The target was a bacterial polymerase beta nucleotidyltransferase domain-containing protein.

Target sequence: MNDAAIREYHARRDRELRQEREALRLEVLESAREAIRRSAPLFPAIRAVYLFGSLLKPERFRPDSDVDVAIDCDDIEVETPFCRKLEEALERDVDLRPRIGAVARAVEQGGELCHEREIPGP

Starting minibinder: QTAEQRAKQLAQKFYNMFLAGEKLTRRQLRYQRWFGGYMVKTSEDQKEVARYKKIIEEMDAALAAQ

Here is the predicted structure of the unmutated complex.
Amino acid sequence: MNDAAIREYHARRDRELRQEREALRLEVLESAREAIRRSAPLFPAIRAVYLFGSLLKPERFRPDSDVDVAIDCDDIEVETPFCRKLEEALERDVDLRPRIGAVARAVEQGGELCHEREIPGP
Amino acid sequence: QTAEQRAKQLAQKFYNMFLAGEKLTRRQLRYQRWFGGYMVKTSEDQKEVARYKKIIEEMDAALAAQ
Repeated sequence: MNDAAIREYHARRDRELRQEREALRLEVLESAREAIRRSAPLFPAIRAVYLFGSLLKPERFRPDSDVDVAIDCDDIEVETPFCRKLEEALERDVDLRPRIGAVARAVEQGGELCHEREIPGP
Repeated sequence: QTAEQRAKQLAQKFYNMFLAGEKLTRRQLRYQRWFGGYMVKTSEDQKEVARYKKIIEEMDAALAAQ
């Protein structure tokens, strides 16, 4: 096998790996959106839920990546059972964090709002 | 009560369990570690920063042992 054929083999393999990672990212992203949409309304104390991090960045999500989720929530006791529901739905770890400090900045820079509580007037 | 105060209460609950010798889940260890990093970056009290740096080291060691 000559040098040009070896380089082409590796180039094709690299493209295939990038495509596989991107397909995974898009699949997990849609699953995460759906899991949040289904699960967040079950917890009235949740005001808003955002995705952020590598899941939203083309070619940045790896098979072993956690899903980064930010939450605006009025009840600390809600975070654990909500996170568990998301992890069960996605069959992978979820890093659920309140939207403060660096998490708030990351959401501002490139987060996606996936759920917002509808509360008619006072 | 603010979101920071709620996060501190939950992280403190996990750390109290850790000090009592209870085996925390990976998620509980990561939560306490995350909150430690938040406090190290945001606190103006250097004694508090030093305390959370130690807690981060303890959480990292516990995570590595799993």

All structures and binding outcomes described here were computed, and none was measured.

## Mutant 1: binder helix 2

Arg27Leu/Tyr31His/Tyr38Trp was predicted to bind far worse than the starting design, which remained the parent. In that design, Arg27 lay against target Cys83 and formed a salt bridge with Glu87, Tyr31 hydrogen-bonded to Glu79 and rested on Pro98, and Tyr38 covered Ile100 and Gly101. The mutant could not be placed reliably, and the three mutations could not be judged separately.

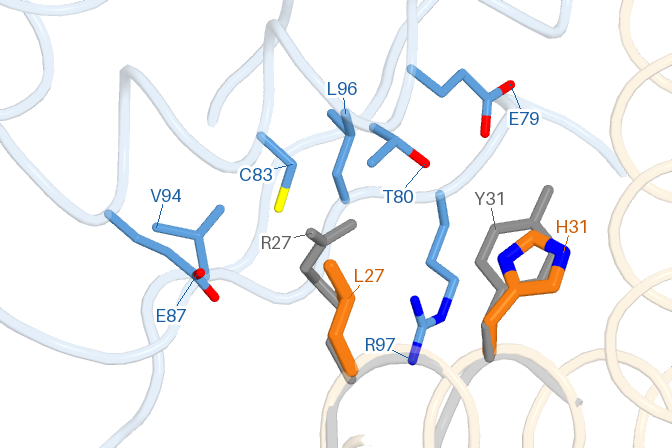
Arg27Leu and Tyr31His overlaid on the parent's pose near target Glu79, Cys83 and Glu87, with old side chains gray, new ones orange and target residues blue. These views use one predicted model apiece and draw its polar contacts as dashes; a bond that most other predictions lack is treated as absent in the text.

## Mutant 2: binder position 47

Lys47Glu was predicted to be neutral and was not kept. Neither side chain at this helix 3 position held a contact with the target, which probably explains why reversing the charge mattered so little.

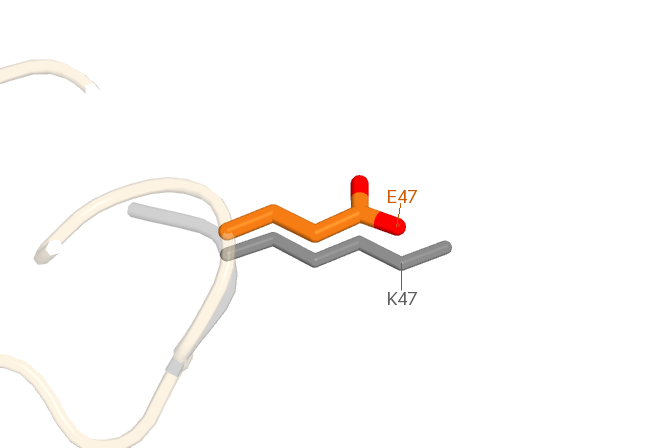
Lys47Glu, with no target residue near enough to draw.

## Mutant 3: binder position 9

Gln9Asn was expected to hurt. Gln9, on helix 1, had no persistent target contact, yet shortening it left the binding mode uncertain. The contacts offered no explanation.

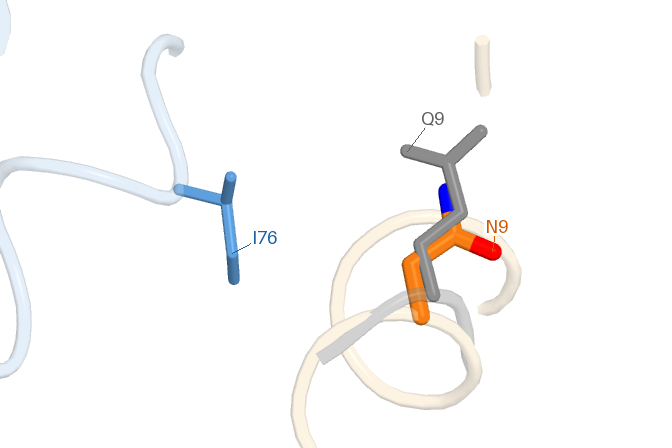
Gln9Asn beside target Ile76.

## Mutant 4: binder positions 3, 27 and 31

With Ala3Arg/Arg27Glu/Tyr31Glu, the modelled interface deteriorated sharply and no dependable pose emerged. Ala3 had only grazed target Ile100, but the new glutamates replaced the partners of target Glu87 and Glu79. Repulsion between carboxylates was a plausible contributor.

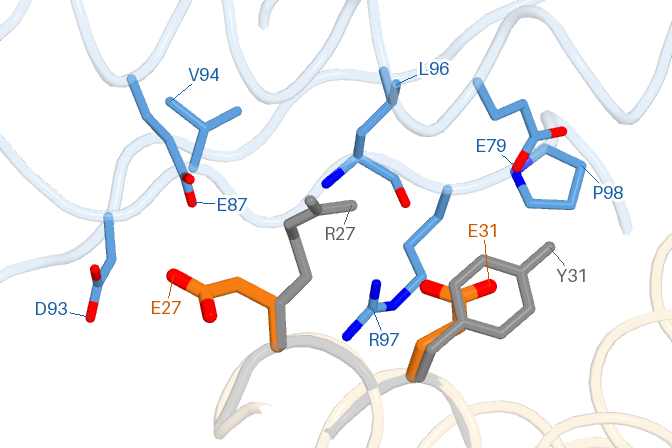
Arg27Glu and Tyr31Glu superimposed on the parent's pose, near target Glu79, Glu87 and Pro98.

## Mutant 5: binder position 27

Arg27Leu alone was expected to be a much weaker binder, and its position on the target was unresolved. Leucine could not pair with target Glu87, and its shorter side chain may have offered too little packing around Cys83 to compensate. This mutation could by itself have accounted for the result of mutant 1.

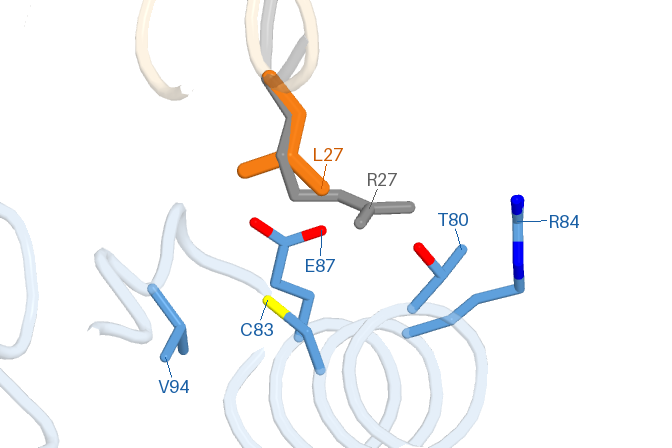
Arg27Leu placed on the parent's pose, near target Cys83, Arg84 and Glu87.

## Mutant 6: binder position 9

Gln9Arg was predicted to be deleterious. The arginine just brushed target Ile76, a hydrophobic side chain with little to offer a charged group. That faint contact did not explain the loss, but both a shorter and a longer residue had now fared worse than glutamine.

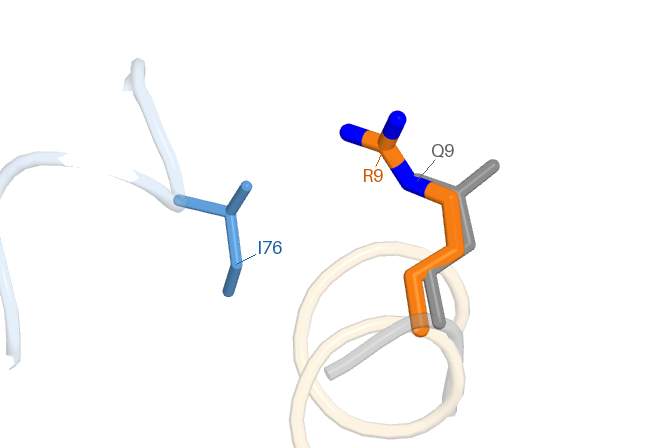
Gln9Arg next to target Ile76.

## Mutant 7: binder position 27

Arg27Glu was predicted to bind far worse, without a trustworthy pose. Arg27 had sat close to the like charge of target Arg84, so an acid might have seemed suitable. However, it gave up the salt bridge and presumably brought negative charge toward target Glu87.

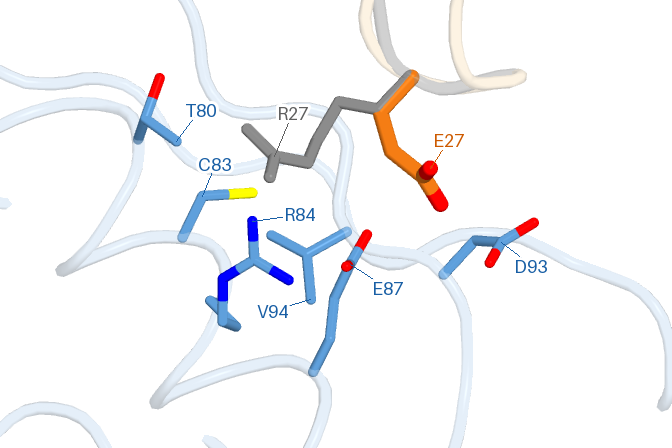
Arg27Glu overlaid on the parent's pose, near target Cys83, Arg84, Glu87 and Asp93.

## Mutant 8: binder helix 2

The modelled interface deteriorated greatly with Arg27Tyr/Arg30Leu/Tyr31Leu, and no reliable arrangement was found. Besides altering positions 27 and 31, this removed Arg30, which had formed salt bridges with target Asp66 and Asp95 and a backbone hydrogen bond to Arg97. Leucine was chemically a poor partner for those aspartates, though no single mutation could be blamed.

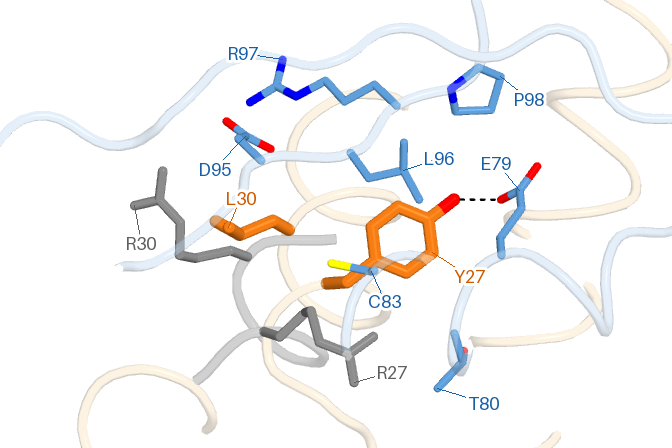
Arg27Tyr and Arg30Leu near target Cys83, Asp95 and Arg97.

## Mutant 9: binder position 6

Arg6Ala was predicted to be strongly deleterious, leaving the docking uncertain. From helix 1, Arg6 had hydrogen-bonded to the backbone of target Cys73 and lain along Asp74 and Ile76. A methyl group could replace neither its reach nor its hydrogen-bond donors, which apparently outweighed any repulsion from the target's nearby Arg47.

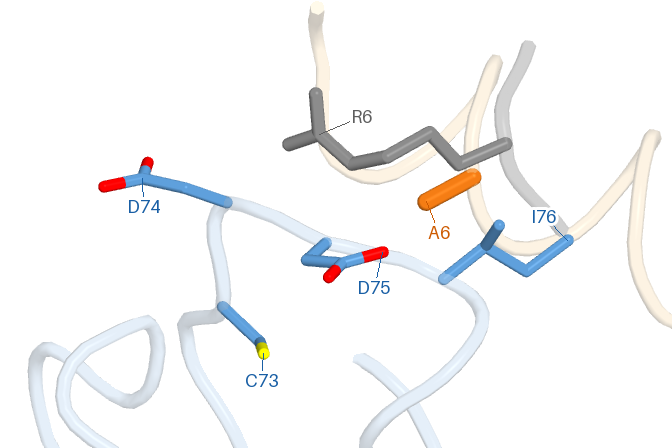
Arg6Ala near target Cys73, Asp74 and Ile76.

## Mutant 10: binder position 27

Arg27Trp was expected to be a much stronger binder and became the parent. The salt bridge to target Glu87 disappeared, as did the like-charge approach to Arg84, and the indole spread across Glu79, Thr80 and Cys83 on the target helix. Binder Tyr31 lost its hydrogen bond to Glu79, and Tyr38 its packing on Gly101. The salt bridge was therefore dispensable, and a broad ring seemed to fill this site in a way that leucine and glutamate could not.

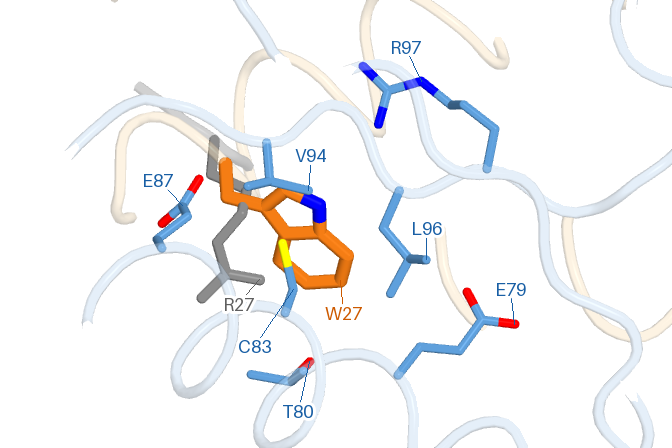
Arg27Trp with target Glu79, Thr80, Cys83 and Glu87.

## Mutant 11: binder positions 3, 37 and 41

Ala3Pro/Gly37Lys/Lys41Glu was predicted to be neutral against the new parent and was set aside. Pro3 skimmed target Ile100 as alanine had, position 37 still lacked a lasting contact, and Glu41 gained only a marginal one with Ala102. Binder Glu4 settled against Ile100 with no net benefit, suggesting that these positions were peripheral.

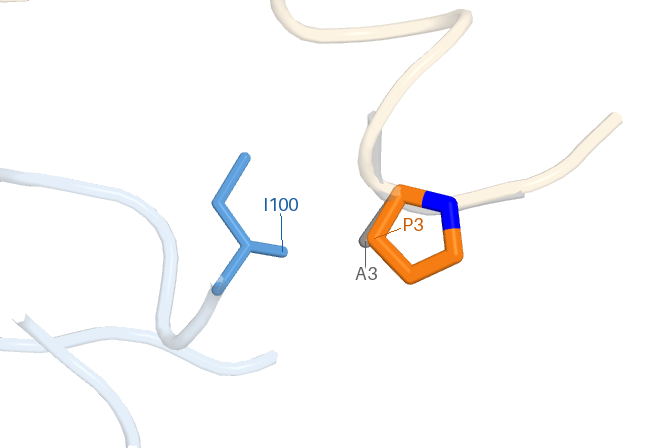
Ala3Pro beside target Ile100.

## Mutant 12: binder position 34

Trp34Leu was expected to hurt badly, and the complex was no longer well defined. Trp34, on helix 2, had covered target Arg97, Pro98, Ile100 and Val103. Leucine kept the hydrophobic character but was probably too small to span that largely nonpolar patch.

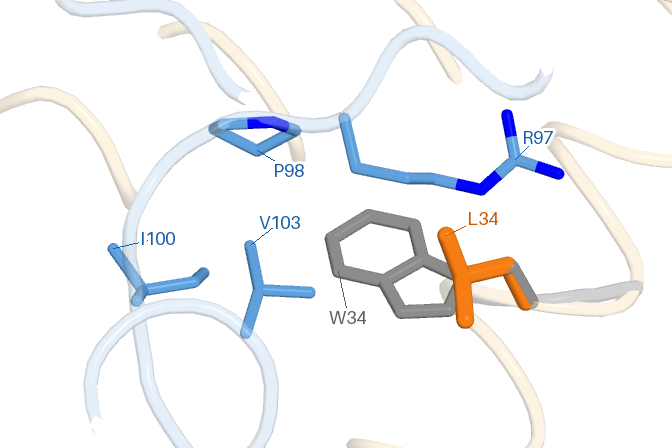
Trp34Leu superimposed on the parent's pose, with target Arg97, Pro98, Ile100 and Val103.

## Mutant 13: binder position 10

Leu10Met was predicted to bind worse. Both side chains packed from helix 1 against target Ile76 and Glu79, so the contacts did not reveal why. Branched leucine may simply have fitted more snugly than flexible methionine.

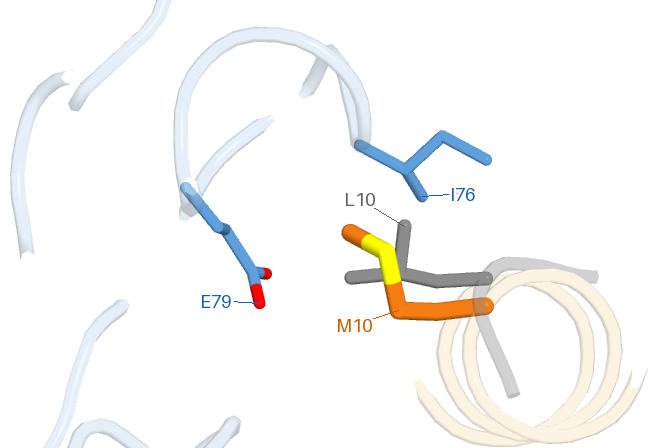
Leu10Met against target Ile76 and Glu79.

## Mutant 14: binder positions 10, 26 and 31

Leu10Val/Arg26Ala/Tyr31Trp was expected to be a far weaker binder. The shorter Val10 kept target Ile76 but no longer reached Glu79, and Ala26 forfeited the salt bridge to Asp93. Trp31 stayed on Pro98 and gained a hydrogen bond to Glu79. Elsewhere, binder Arg6 lost its hold on the Cys73 backbone and Ile76, while Arg30 exchanged Asp66 for Glu87. The losses spanned both binder helices and could not be assigned to one mutation.

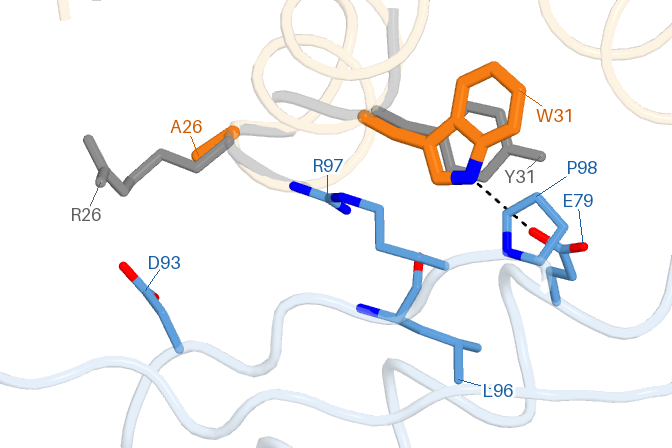
Tyr31Trp and Arg26Ala near target Glu79, Asp93 and Pro98.

## Mutant 15: binder positions 9, 27 and 34

Gln9Ile/Trp27Asn/Trp34Gly was predicted to be severely deleterious and gave no credible pose. Gln9 had only lightly touched target Ile76, whereas the tryptophans had covered the Cys83 and Pro98 patches. Losing both rings was the likeliest cause, and glycine may also have loosened helix 2.

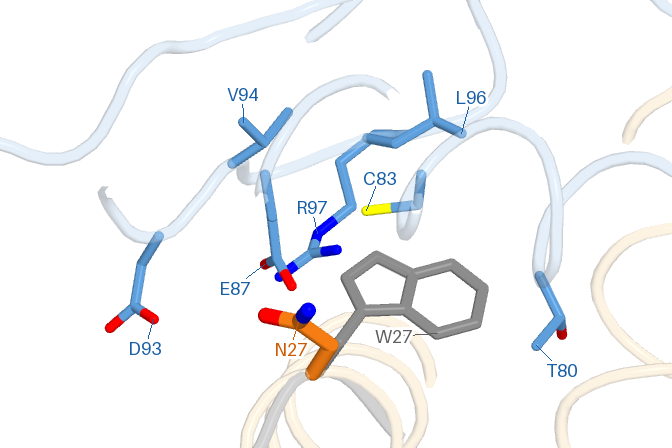
Trp27Asn overlaid on the parent's pose, near target Thr80, Cys83 and Leu96.

## Mutant 16: binder position 14

With Phe14Glu, the modelled interface deteriorated drastically and the binder's placement became unclear. Phe14, on helix 1, had made only glancing contact with target Thr80, too little to explain this. It may have supported the binder's own packing, or the new charge may have been unwelcome near the acidic target helix.

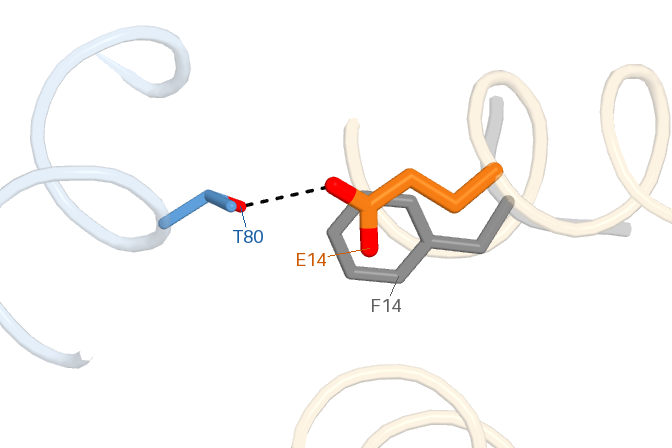
Phe14Glu beside target Thr80.

## Mutant 17: binder positions 11, 47 and 51

Ala11Val/Lys47Glu/Arg51Lys was predicted to bind better and was carried forward. None of these positions, on helices 1 and 3, held a target contact before or after. Yet binder Trp27 gained a hydrogen bond to the backbone of target Leu96, Tyr38 regained Gly101, and Arg30 added a salt bridge to Asp93 while leaving the like charge of Arg97. The effect was presumably indirect, perhaps a small shift in helix packing. Lys47Glu alone had been neutral in the starting design, but the source of this gain was not isolated.

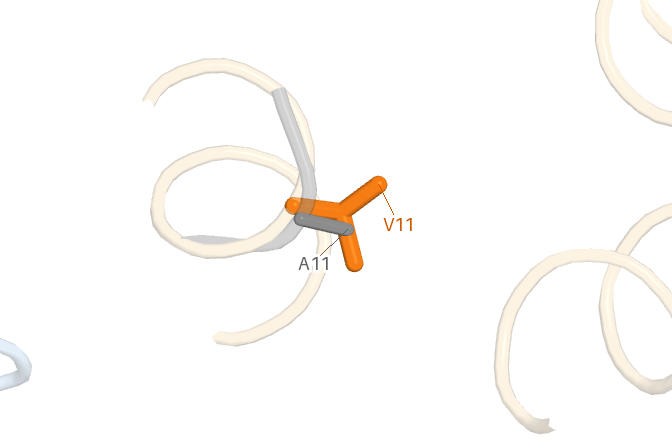
Ala11Val, with no target residue within drawing range.

## The final design and the target's preferences

Mutant 17 was the best design overall, carrying Ala11Val/Arg27Trp/Lys47Glu/Arg51Lys. It had a confidently modelled interface and was predicted to bind far better than the start.

Final sequence: QTAEQRAKQLVQKFYNMFLAGEKLTRWQLRYQRWFGGYMVKTSEDQEEVAKYKKIIEEMDAALAAQ

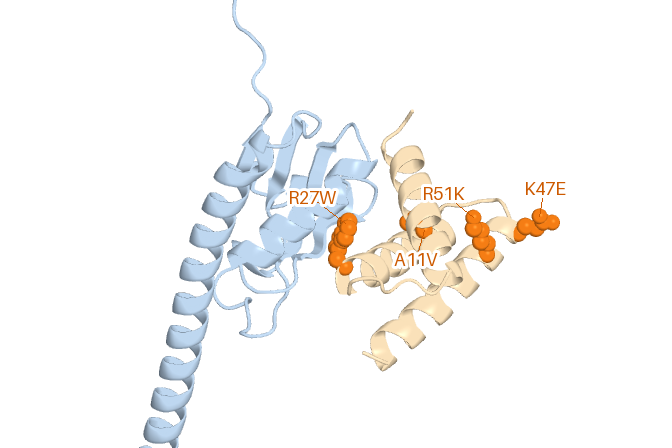
The final complex, with the target pale blue, the binder pale orange and side chains that differ from the start shown as orange spheres.

The predictions favored two large aromatic anchors on binder helix 2: Trp27 against target Glu79, Thr80, Cys83 and Leu96, and Trp34 over Arg97, Pro98, Ile100 and Val103. Around them, Tyr31 rested on Pro98 and again hydrogen-bonded to Glu79, Tyr38 covered Ile100 and Gly101, and Arg26 and Arg30 supplied positive charge to the cluster of Asp66, Asp93 and Asp95. Those four supporting residues were changed only in combinations, so their individual importance was less certain.

On binder helix 1, the predictions favored a long hydrogen-bond donor, Arg6, reaching the target's Cys73 backbone, and a branched hydrophobe, Leu10, against Ile76. Lys13 paired with target Glu77 in the final model but was never varied. Gln9 and Phe14 were best left alone despite their sparse contacts. The changes to avoid were shrinking Arg6 or Trp34, placing leucine at position 27, and introducing acids at positions 14 or 27, close to the target's glutamate-bearing helix.